Researcher: The target is a bacterial HTH gntR-type domain-containing protein.

Target sequence: MKFDETKPIYLQIKEEIENAIISGALKEDEVIPSIRVLAQQYKLNPQTVSNAVSELLNEGYLYKKRGIGMFVQSGSKQKLKKRRSEEFRQKDLKKVILKSRSLGIERDDLIEIIDSLYLKEY

Starting minibinder: LDELFARLFRLRNELDGDADEIRREAEEILREAEEIFRRTGDRYLDDLAGIRYMANMIIYYLDQRSQ

Computed backbone of the complex, before any changes:
């Protein structure tokens, strides 16, 4: 895995785990690998992985069973999807659409792009 | 278990290869890990969770690969 050197590595690991929850690669109420195993897999210092995991625990996306491990909290997939969708709509999508307008891209051209992309591979 | 991790690391390092072949091998690794879990129970729970996570993330990366 390649890390973006412009962003803190622990945030990139946090995003990876969030992506795993959203995609179903990690299922709700399923045990996740320990900090030791995750650090080995990413070839990172365990403290970096611990920082990412601690934030997910504090935010309620993971829970701990003492002596057993850490698990994906029930409901996390939908909560993360909602948060990511709202953040994307308010920050990224709005920004791209306004930039498209400033570059002279017509509304109907944008709609054709949307239709094409939504119909692809159906 | 060490063999399964080694195979997974190789797949992750070669994600720009043949997607169908990579997916097939990742899915085979998952089946092998499940068989090990059935025979060993919780003895290797953490390592098996790691294998499952890594294999599923490889499949996720394939789905995100852009052409």
């Amino acid at each position: 895995m390649k890390f973006d050197e412009t962003k803190p590595i622990y945030l990139q690991i946090k995003e990876e785990i969030e992506n795993a929850i959203i995609s179903g690669a990690l299922k709700e109420d399923e045990v996740i690998p320990s900090i030791r195993v995750l650090a080995q897999q990413y070839k990172l210092n365990p403290q970096t992985v611990s920082n990412a995991v601690s934030e997910l625990l504090n935010e309620g996306y993971l829970y701990k069973k003492r002596g057993i491990g850490m698990f994906v909290q029930s409901g996390s997939k939908q909560k993360l999807k909602k948060r990511r969708s709202e953040e994307f709509r308010q920050k990224d999508l709005k920004k791209v659409i306004l930039k498209s307008r400033s570059l002279g891209i017509e509304r109907d051209d944008l709609i054709e792009i949307i239709d094409s992309l939504y119909l692809k591979e159906y | 278990l060490d063999e399964l991790f080694a195979r997974l690391f190789r797949l992750r390092n070669e994600l720009d290869g043949d997607a169908d072949e990579i997916r097939r091998e990742a899915e085979e690794i998952l089946r092998e890990a499940e068989e090990i879990f059935r025979r060993t129970g919780d003895r290797y729970l953490d390592d098996l969770a790691g294998i499952r996570y890594m294999a599923n993330m490889i499949i996720y990366y394939l789905d995100q690969r852009s052409q």

All structures and effects on binding here are computed estimates, untested by experiment.

For the first step, would swapping the starting design, our reference, for the Y53->W variant improve it?

Modeller: No, a predicted setback. Y53, on the binder's third helix, nestles among target A20, L26, P33, L38 and Y42, and hydrogen-bonds to Y42. Tryptophan keeps all that and also reaches target E16 and I17. Lost contacts can't explain the result, though the larger ring may fit less comfortably.

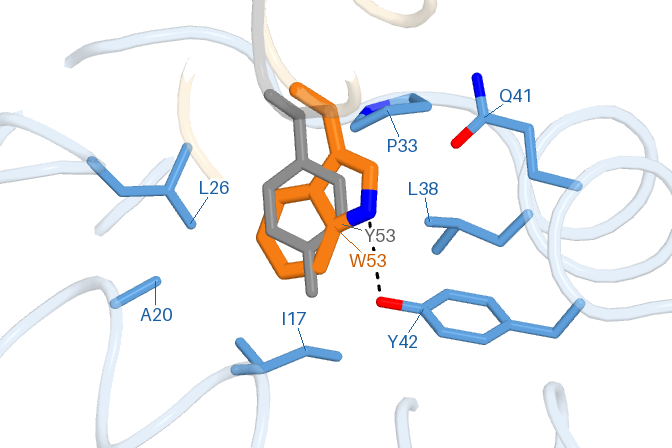
Y53->W amid target A20, L26, P33, L38 and Y42, with the old side chain gray, the new one orange and target residues blue. These views use one predicted model apiece and draw its polar contacts as dashes; only those that persist from model to model count as bonds in the text.

Researcher: Suppose we swap in F9->P and D46->E. Is that an upgrade?

Modeller: No, a large predicted downgrade, with no reliable binding pose. In the reference, first-helix F9 rests against target Q41, while third-helix D46 hydrogen-bonds to target S34 and forms a salt bridge with R36. Proline could disrupt the helix and glutamate could overshoot those partners, but their effects can't be separated.

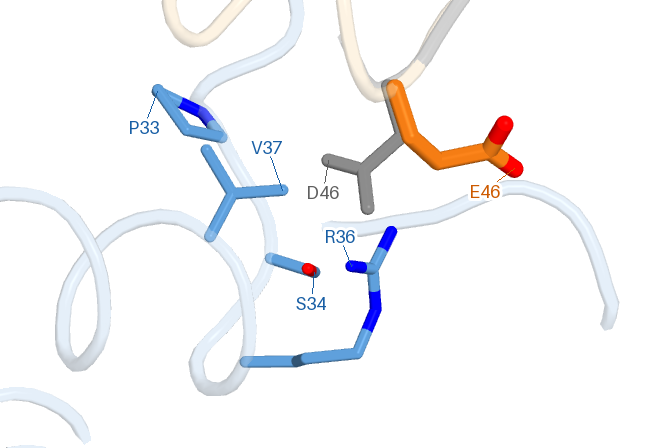
D46->E, overlaid on the reference pose, near target S34, R36 and V37.

Researcher: Do R52->Y and M54->Y improve affinity?

Modeller: No, predicted affinity drops sharply, and the placement becomes uncertain. On the third helix, R52 pairs with target E30 and M54 lies against target Q41. Tyrosine can't replace that salt bridge, which may matter, though either mutation could be responsible.

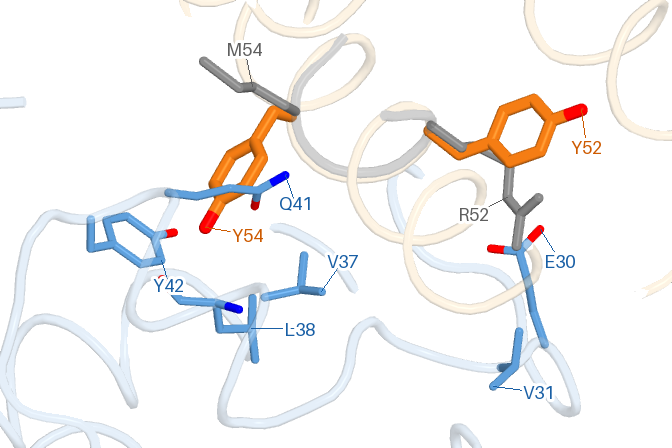
R52->Y and M54->Y, overlaid on the reference pose, near target E30, L38, Q41 and Y42.

Researcher: Would the Y61->H variant be an improvement?

Modeller: Yes, a predicted improvement, and it becomes the reference. Y61, late in the third helix, leans on target E16 and hydrogen-bonds to it. Histidine keeps the bond without the packing. A smaller polar ring may suit this acidic neighbour, but the contacts alone don't explain the gain.

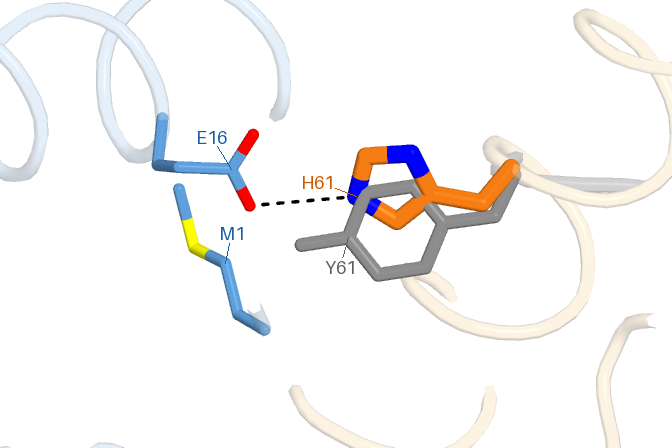
Y61->H beside target E16 and M1.

Researcher: What about L45->K with D46->F? An upgrade?

Modeller: No, a modelled downgrade. Early in the third helix, L45 touches target V31, whereas lysine finds no lasting partner. Phenylalanine reaches target V31, I68 and G69 but gives up D46's bonds to S34 and R36. Binder D47 also loses its salt bridge to target R36, and binder N56 its bond to target A25's backbone. The new nonpolar contacts apparently don't compensate.

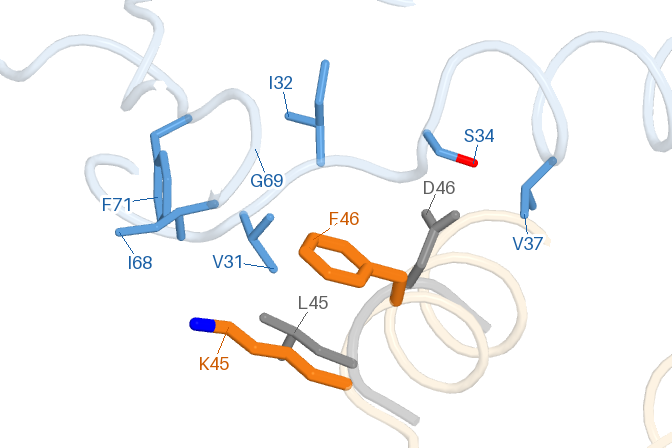
L45->K and D46->F near target V31, S34, I68 and G69.

Researcher: Does H61->A raise affinity?

Modeller: No, computed affinity falls. Alanine can't make histidine's hydrogen bond to target E16, and binder Y60 loses touch with target N19. Since tyrosine and histidine both supply that bond, this position seems to benefit from a donor.

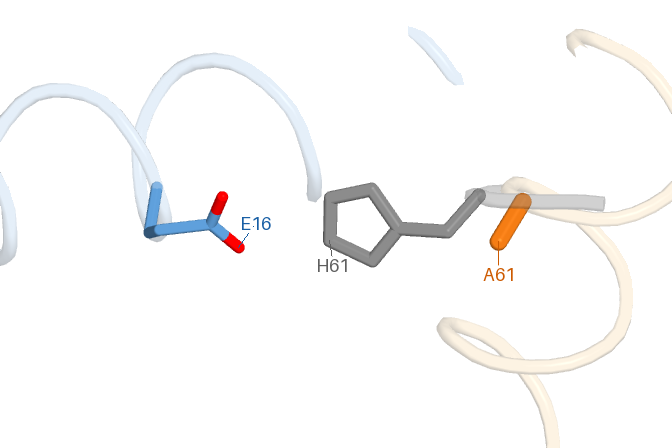
H61->A opposite target E16.

Researcher: Would replacing the reference with the A49->D, N56->Q variant help?

Modeller: No, a major predicted setback, with no trustworthy pose. Both sit on the third helix, A49 against target P33 and N56 bonded to the backbone of target A25. A charge beside the nonpolar proline could be costly, and glutamine's extra length could spoil the bond. Neither is tested alone.

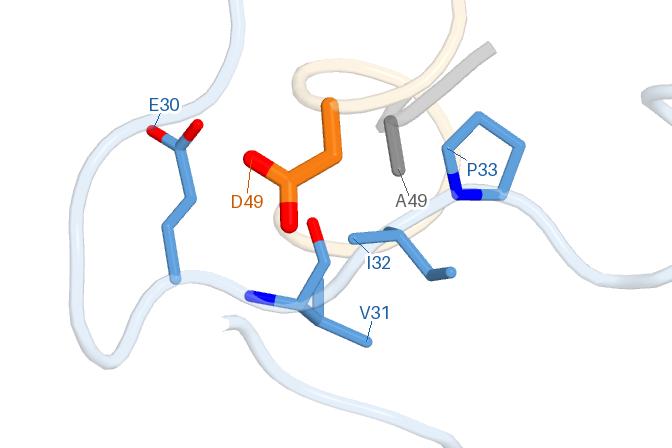
A49->D, overlaid on the reference pose, near target E30, V31 and P33.

Researcher: Suppose we put in M57->V. Is binding better?

Modeller: No, it's predicted to be far worse. M57 extends from the third helix onto target A20. Valine only grazes target A20 and A25, and binder H61 loses its bond to target E16. A short, branched side chain probably can't cover this surface as flexible methionine does.

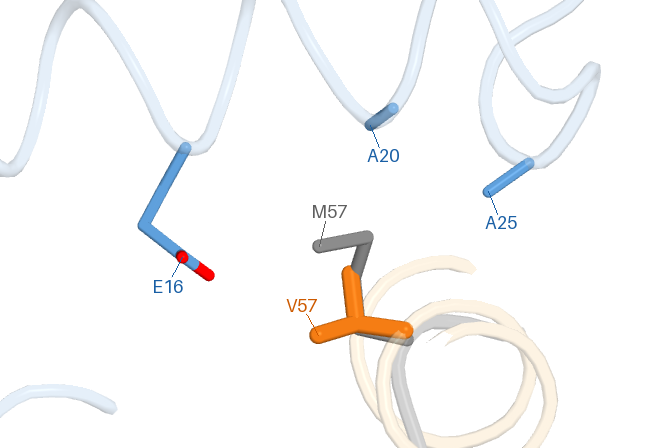
M57->V near target E16, A20 and A25.

Researcher: Does A49->G improve affinity?

Modeller: No, predicted affinity drops. Without alanine's methyl group, the position scarcely meets target P33. Binder L45 and R52 lose their packing against target V31 and E30. The first helix's contacts shift too: F5 meets target Q40, F9 moves from Q41 to K43, and R12 meets M1. Glycine may both leave a gap and loosen the helix.

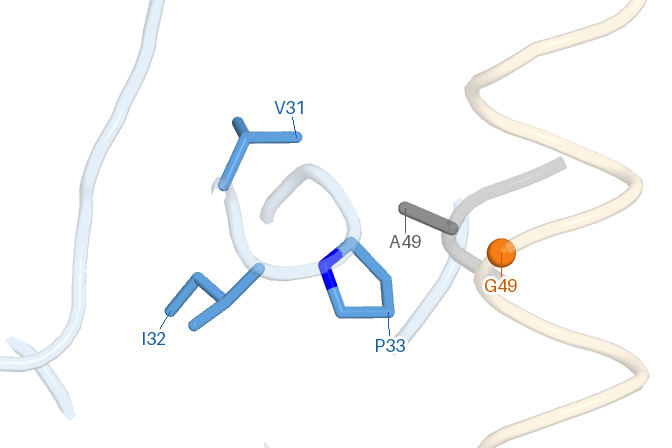
A49->G beside target V31, I32 and P33.

Researcher: Would the variant with A49->L and N56->K improve on the reference?

Modeller: Yes, a computed improvement, and both mutations carry forward. Leucine offers target P33 more nonpolar surface than alanine. Lysine stays against target A25 but gives up asparagine's backbone hydrogen bond. The surrounding contacts shift just as with A49->G, so that shift alone can't explain the gain. Fuller coverage of P33 is plausible, but neither mutation can take sole credit.

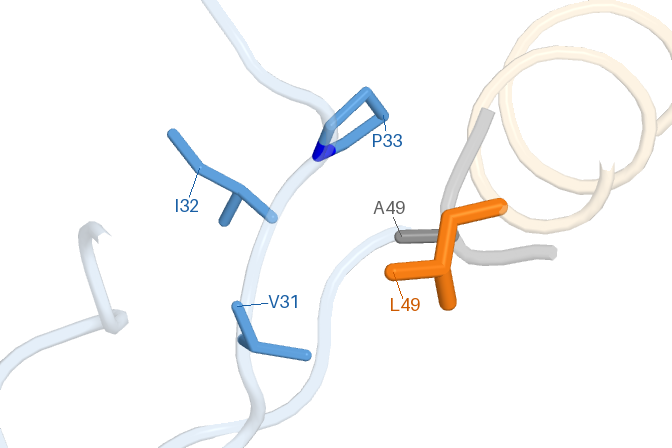
A49->L beside target V31, I32 and P33.

Researcher: Would F9->Y with D47->Q be an upgrade?

Modeller: No, more of a wash in the predictions, so the reference stays. Tyrosine rests against target K43 just as phenylalanine does. Glutamine drops D47's salt bridge to target R36 and merely brushes V37. That bridge looks dispensable here, perhaps because binder D46 can also pair with R36.

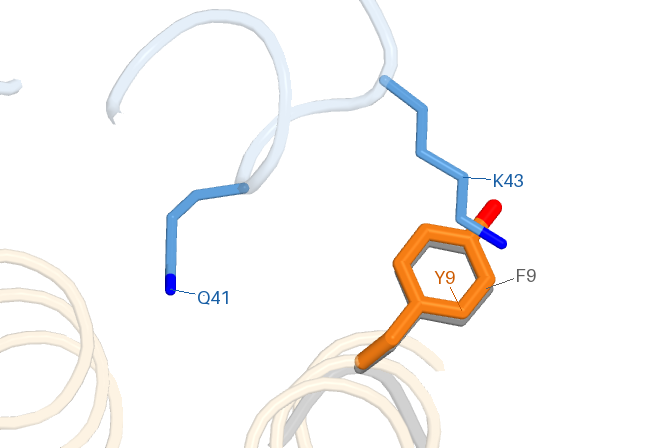
F9->Y near target Q41 and K43.

Researcher: Is affinity higher with F5->Y and M57->K?

Modeller: No, modelled affinity drops steeply. F5, on the first helix, touches target Q40, while tyrosine holds no stable contact. Lysine trades M57's packing against target E16, N19 and A20 for a salt bridge with E16 and a hydrogen bond to Y42. Binder L49 gains target V31, but binder F9 and R12 lose packing. As with valine, losing methionine's nonpolar coverage may hurt, although F5->Y could contribute.

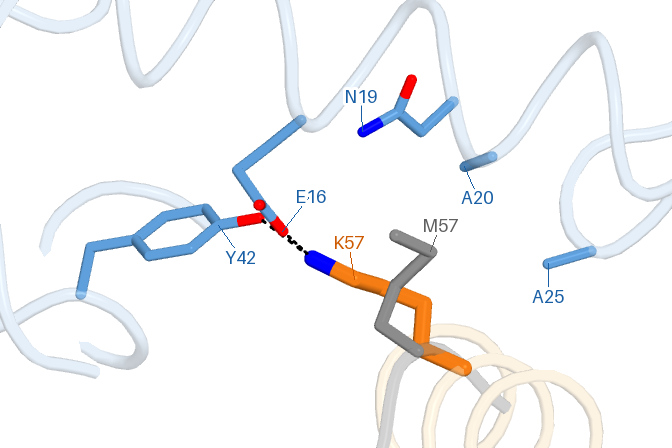
M57->K among target E16, N19, A20 and Y42.

Researcher: Would switching to the R12->I variant improve things?

Modeller: No, a severe predicted setback, leaving no dependable pose. R12 reaches from the first helix to target M1 and Y42, and in the starting design it hydrogen-bonds to target Q41's backbone. Isoleucine has neither that reach nor a side-chain donor, and either could matter.

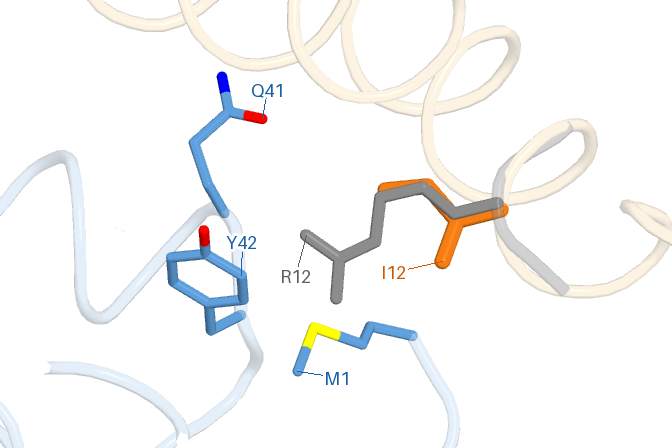
R12->I, overlaid on the reference pose, near target M1, Q41 and Y42.

Researcher: Suppose we swap in M54->F. Is that an upgrade?

Modeller: Yes, a predicted upgrade, giving a new reference. Phenylalanine keeps methionine's contacts with target Q41 and Y42 and adds L38, so the ring probably fills this largely nonpolar patch better. Binder L49 gains target V31, binder F5 moves from target Q40 to V37, and binder R12 leaves target Y42. The earlier tyrosine here came with R52->Y, so it isn't evidence against rings.

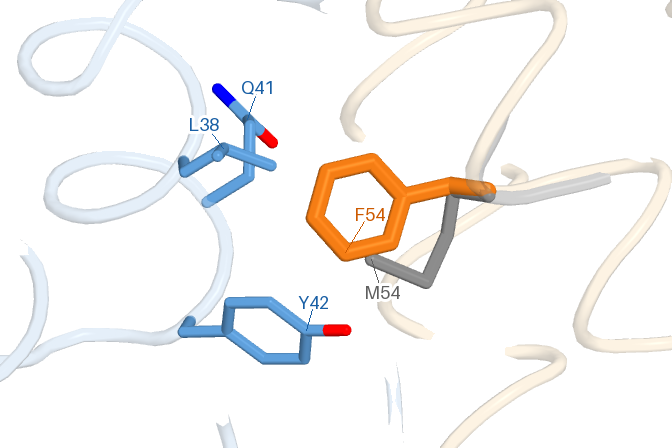
M54->F against target L38, Q41 and Y42.

Researcher: Does F9->D improve affinity?

Modeller: No, predicted affinity holds steady, and we keep F9. Aspartate replaces the ring's packing against target K43 with a salt bridge, and binder R12 gains a hydrogen bond to target Q41. Either kind of contact seems to serve, which suits lysine's nonpolar stem and charged tip.

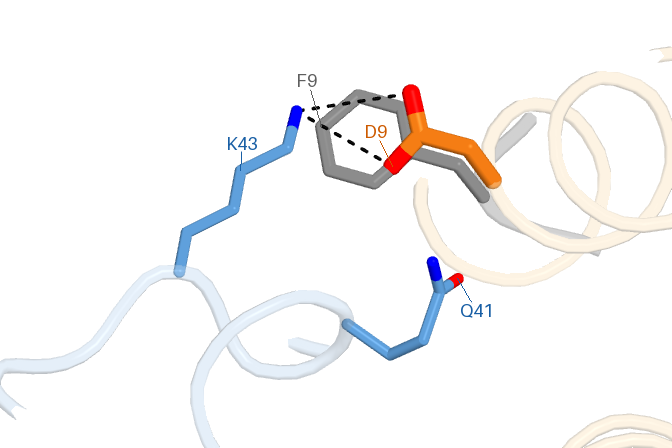
F9->D near target Q41 and K43.

Researcher: Would the R52->H variant beat the reference?

Modeller: No, a large computed setback. Arginine's salt bridge to target E30 disappears, and histidine, shorter and mostly neutral, only skims target A25. This points to a need for a long, positive side chain, consistent with the earlier variant containing R52->Y.

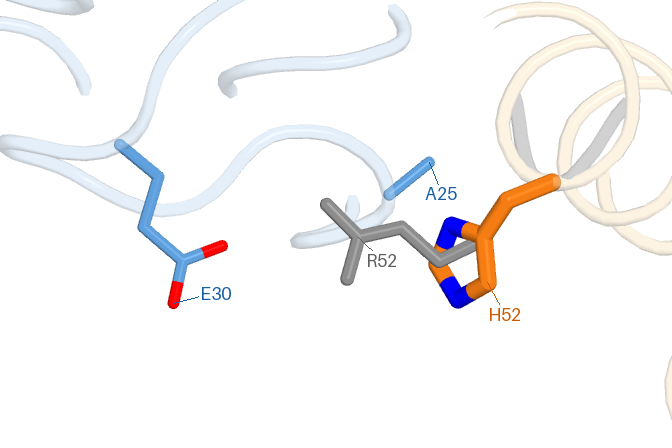
R52->H near target A25 and E30.

Researcher: Would E21->A with E34->R be an upgrade?

Modeller: No, predicted binding is about the same, so neither is kept. Both lie on the binder's second helix and make no persistent contact with the target before or after, which is probably why the charge changes matter little.

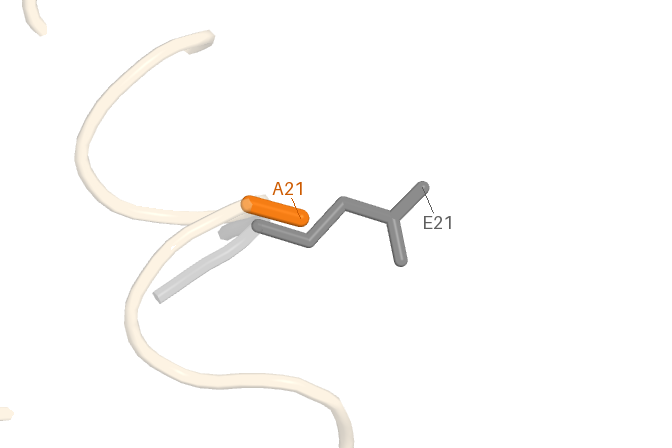
E21->A on the binder, with no target residue close enough to draw.

Researcher: Do F5->L and R12->I together raise affinity?

Modeller: No, expected affinity falls heavily. F5 lies against target V37 and Q41, whereas leucine hardly reaches Q41. R12 hydrogen-bonds to target Q41's backbone and, through its own backbone, to M1, but isoleucine retains only a faint touch on M1. Binder M57 also loses target N19. R12->I alone does badly on an earlier reference, so it may be enough, leaving leucine's role unclear.

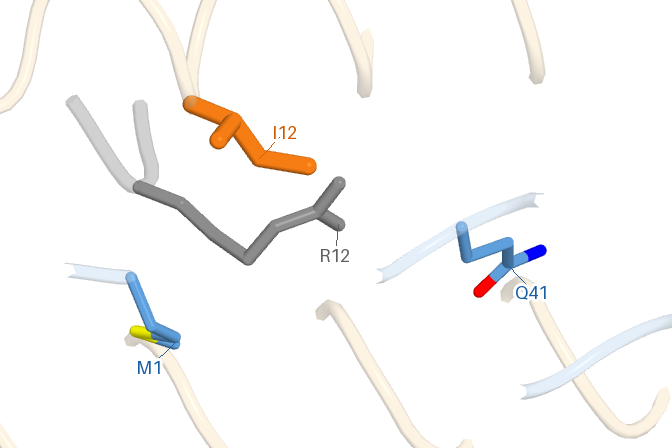
R12->I near target M1 and Q41.

Researcher: Which design is best overall?

Modeller: The one carrying A49->L, M54->F, N56->K and Y61->H. It has a confidently modelled interface and is predicted to bind far better than the start.

Final sequence: LDELFARLFRLRNELDGDADEIRREAEEILREAEEIFRRTGDRYLDDLLGIRYFAKMIIYHLDQRSQ

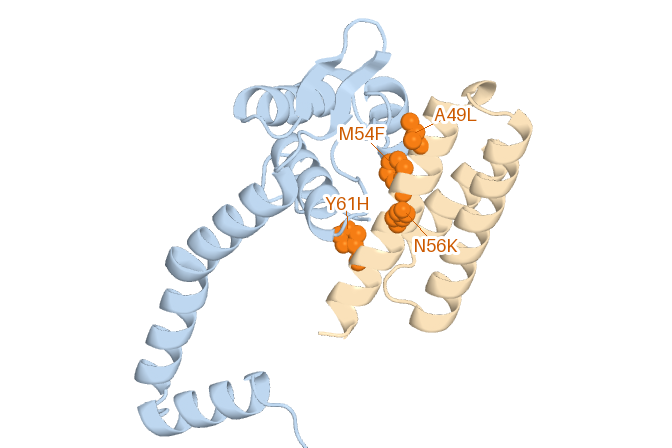
The whole final complex, with the target pale blue, the binder pale orange and side chains that differ from the start as orange spheres.

Researcher: What does this target want from a binder?

Modeller: The predictions favor a third helix with a well-fitted nonpolar centre. That means binder Y53 among target A20, L26, P33, L38 and Y42, binder F54 against target L38, Q41 and Y42, and binder M57 over target N19 and A20. Leucine at binder position 49 covers target V31 and P33, though its support comes only in combination with K56.

Around that centre, they favor long, positive side chains at binder 52, for target E30, and binder 12, for target Q41's backbone, plus histidine at binder 61 as a donor for target E16. Binder D46 looks worth keeping for target S34 and R36, although it is never changed alone. Binder position 9 accepts a ring or an acid, and binder 21, 34 and 47 appear tolerant.

They disfavor tryptophan at binder 53, glycine at 49, alanine at 61 and valine at 57, and, on evidence from paired mutations, charge at 49 or 57. Above all, they argue against trading the binder's R12 or R52 for shorter, uncharged residues.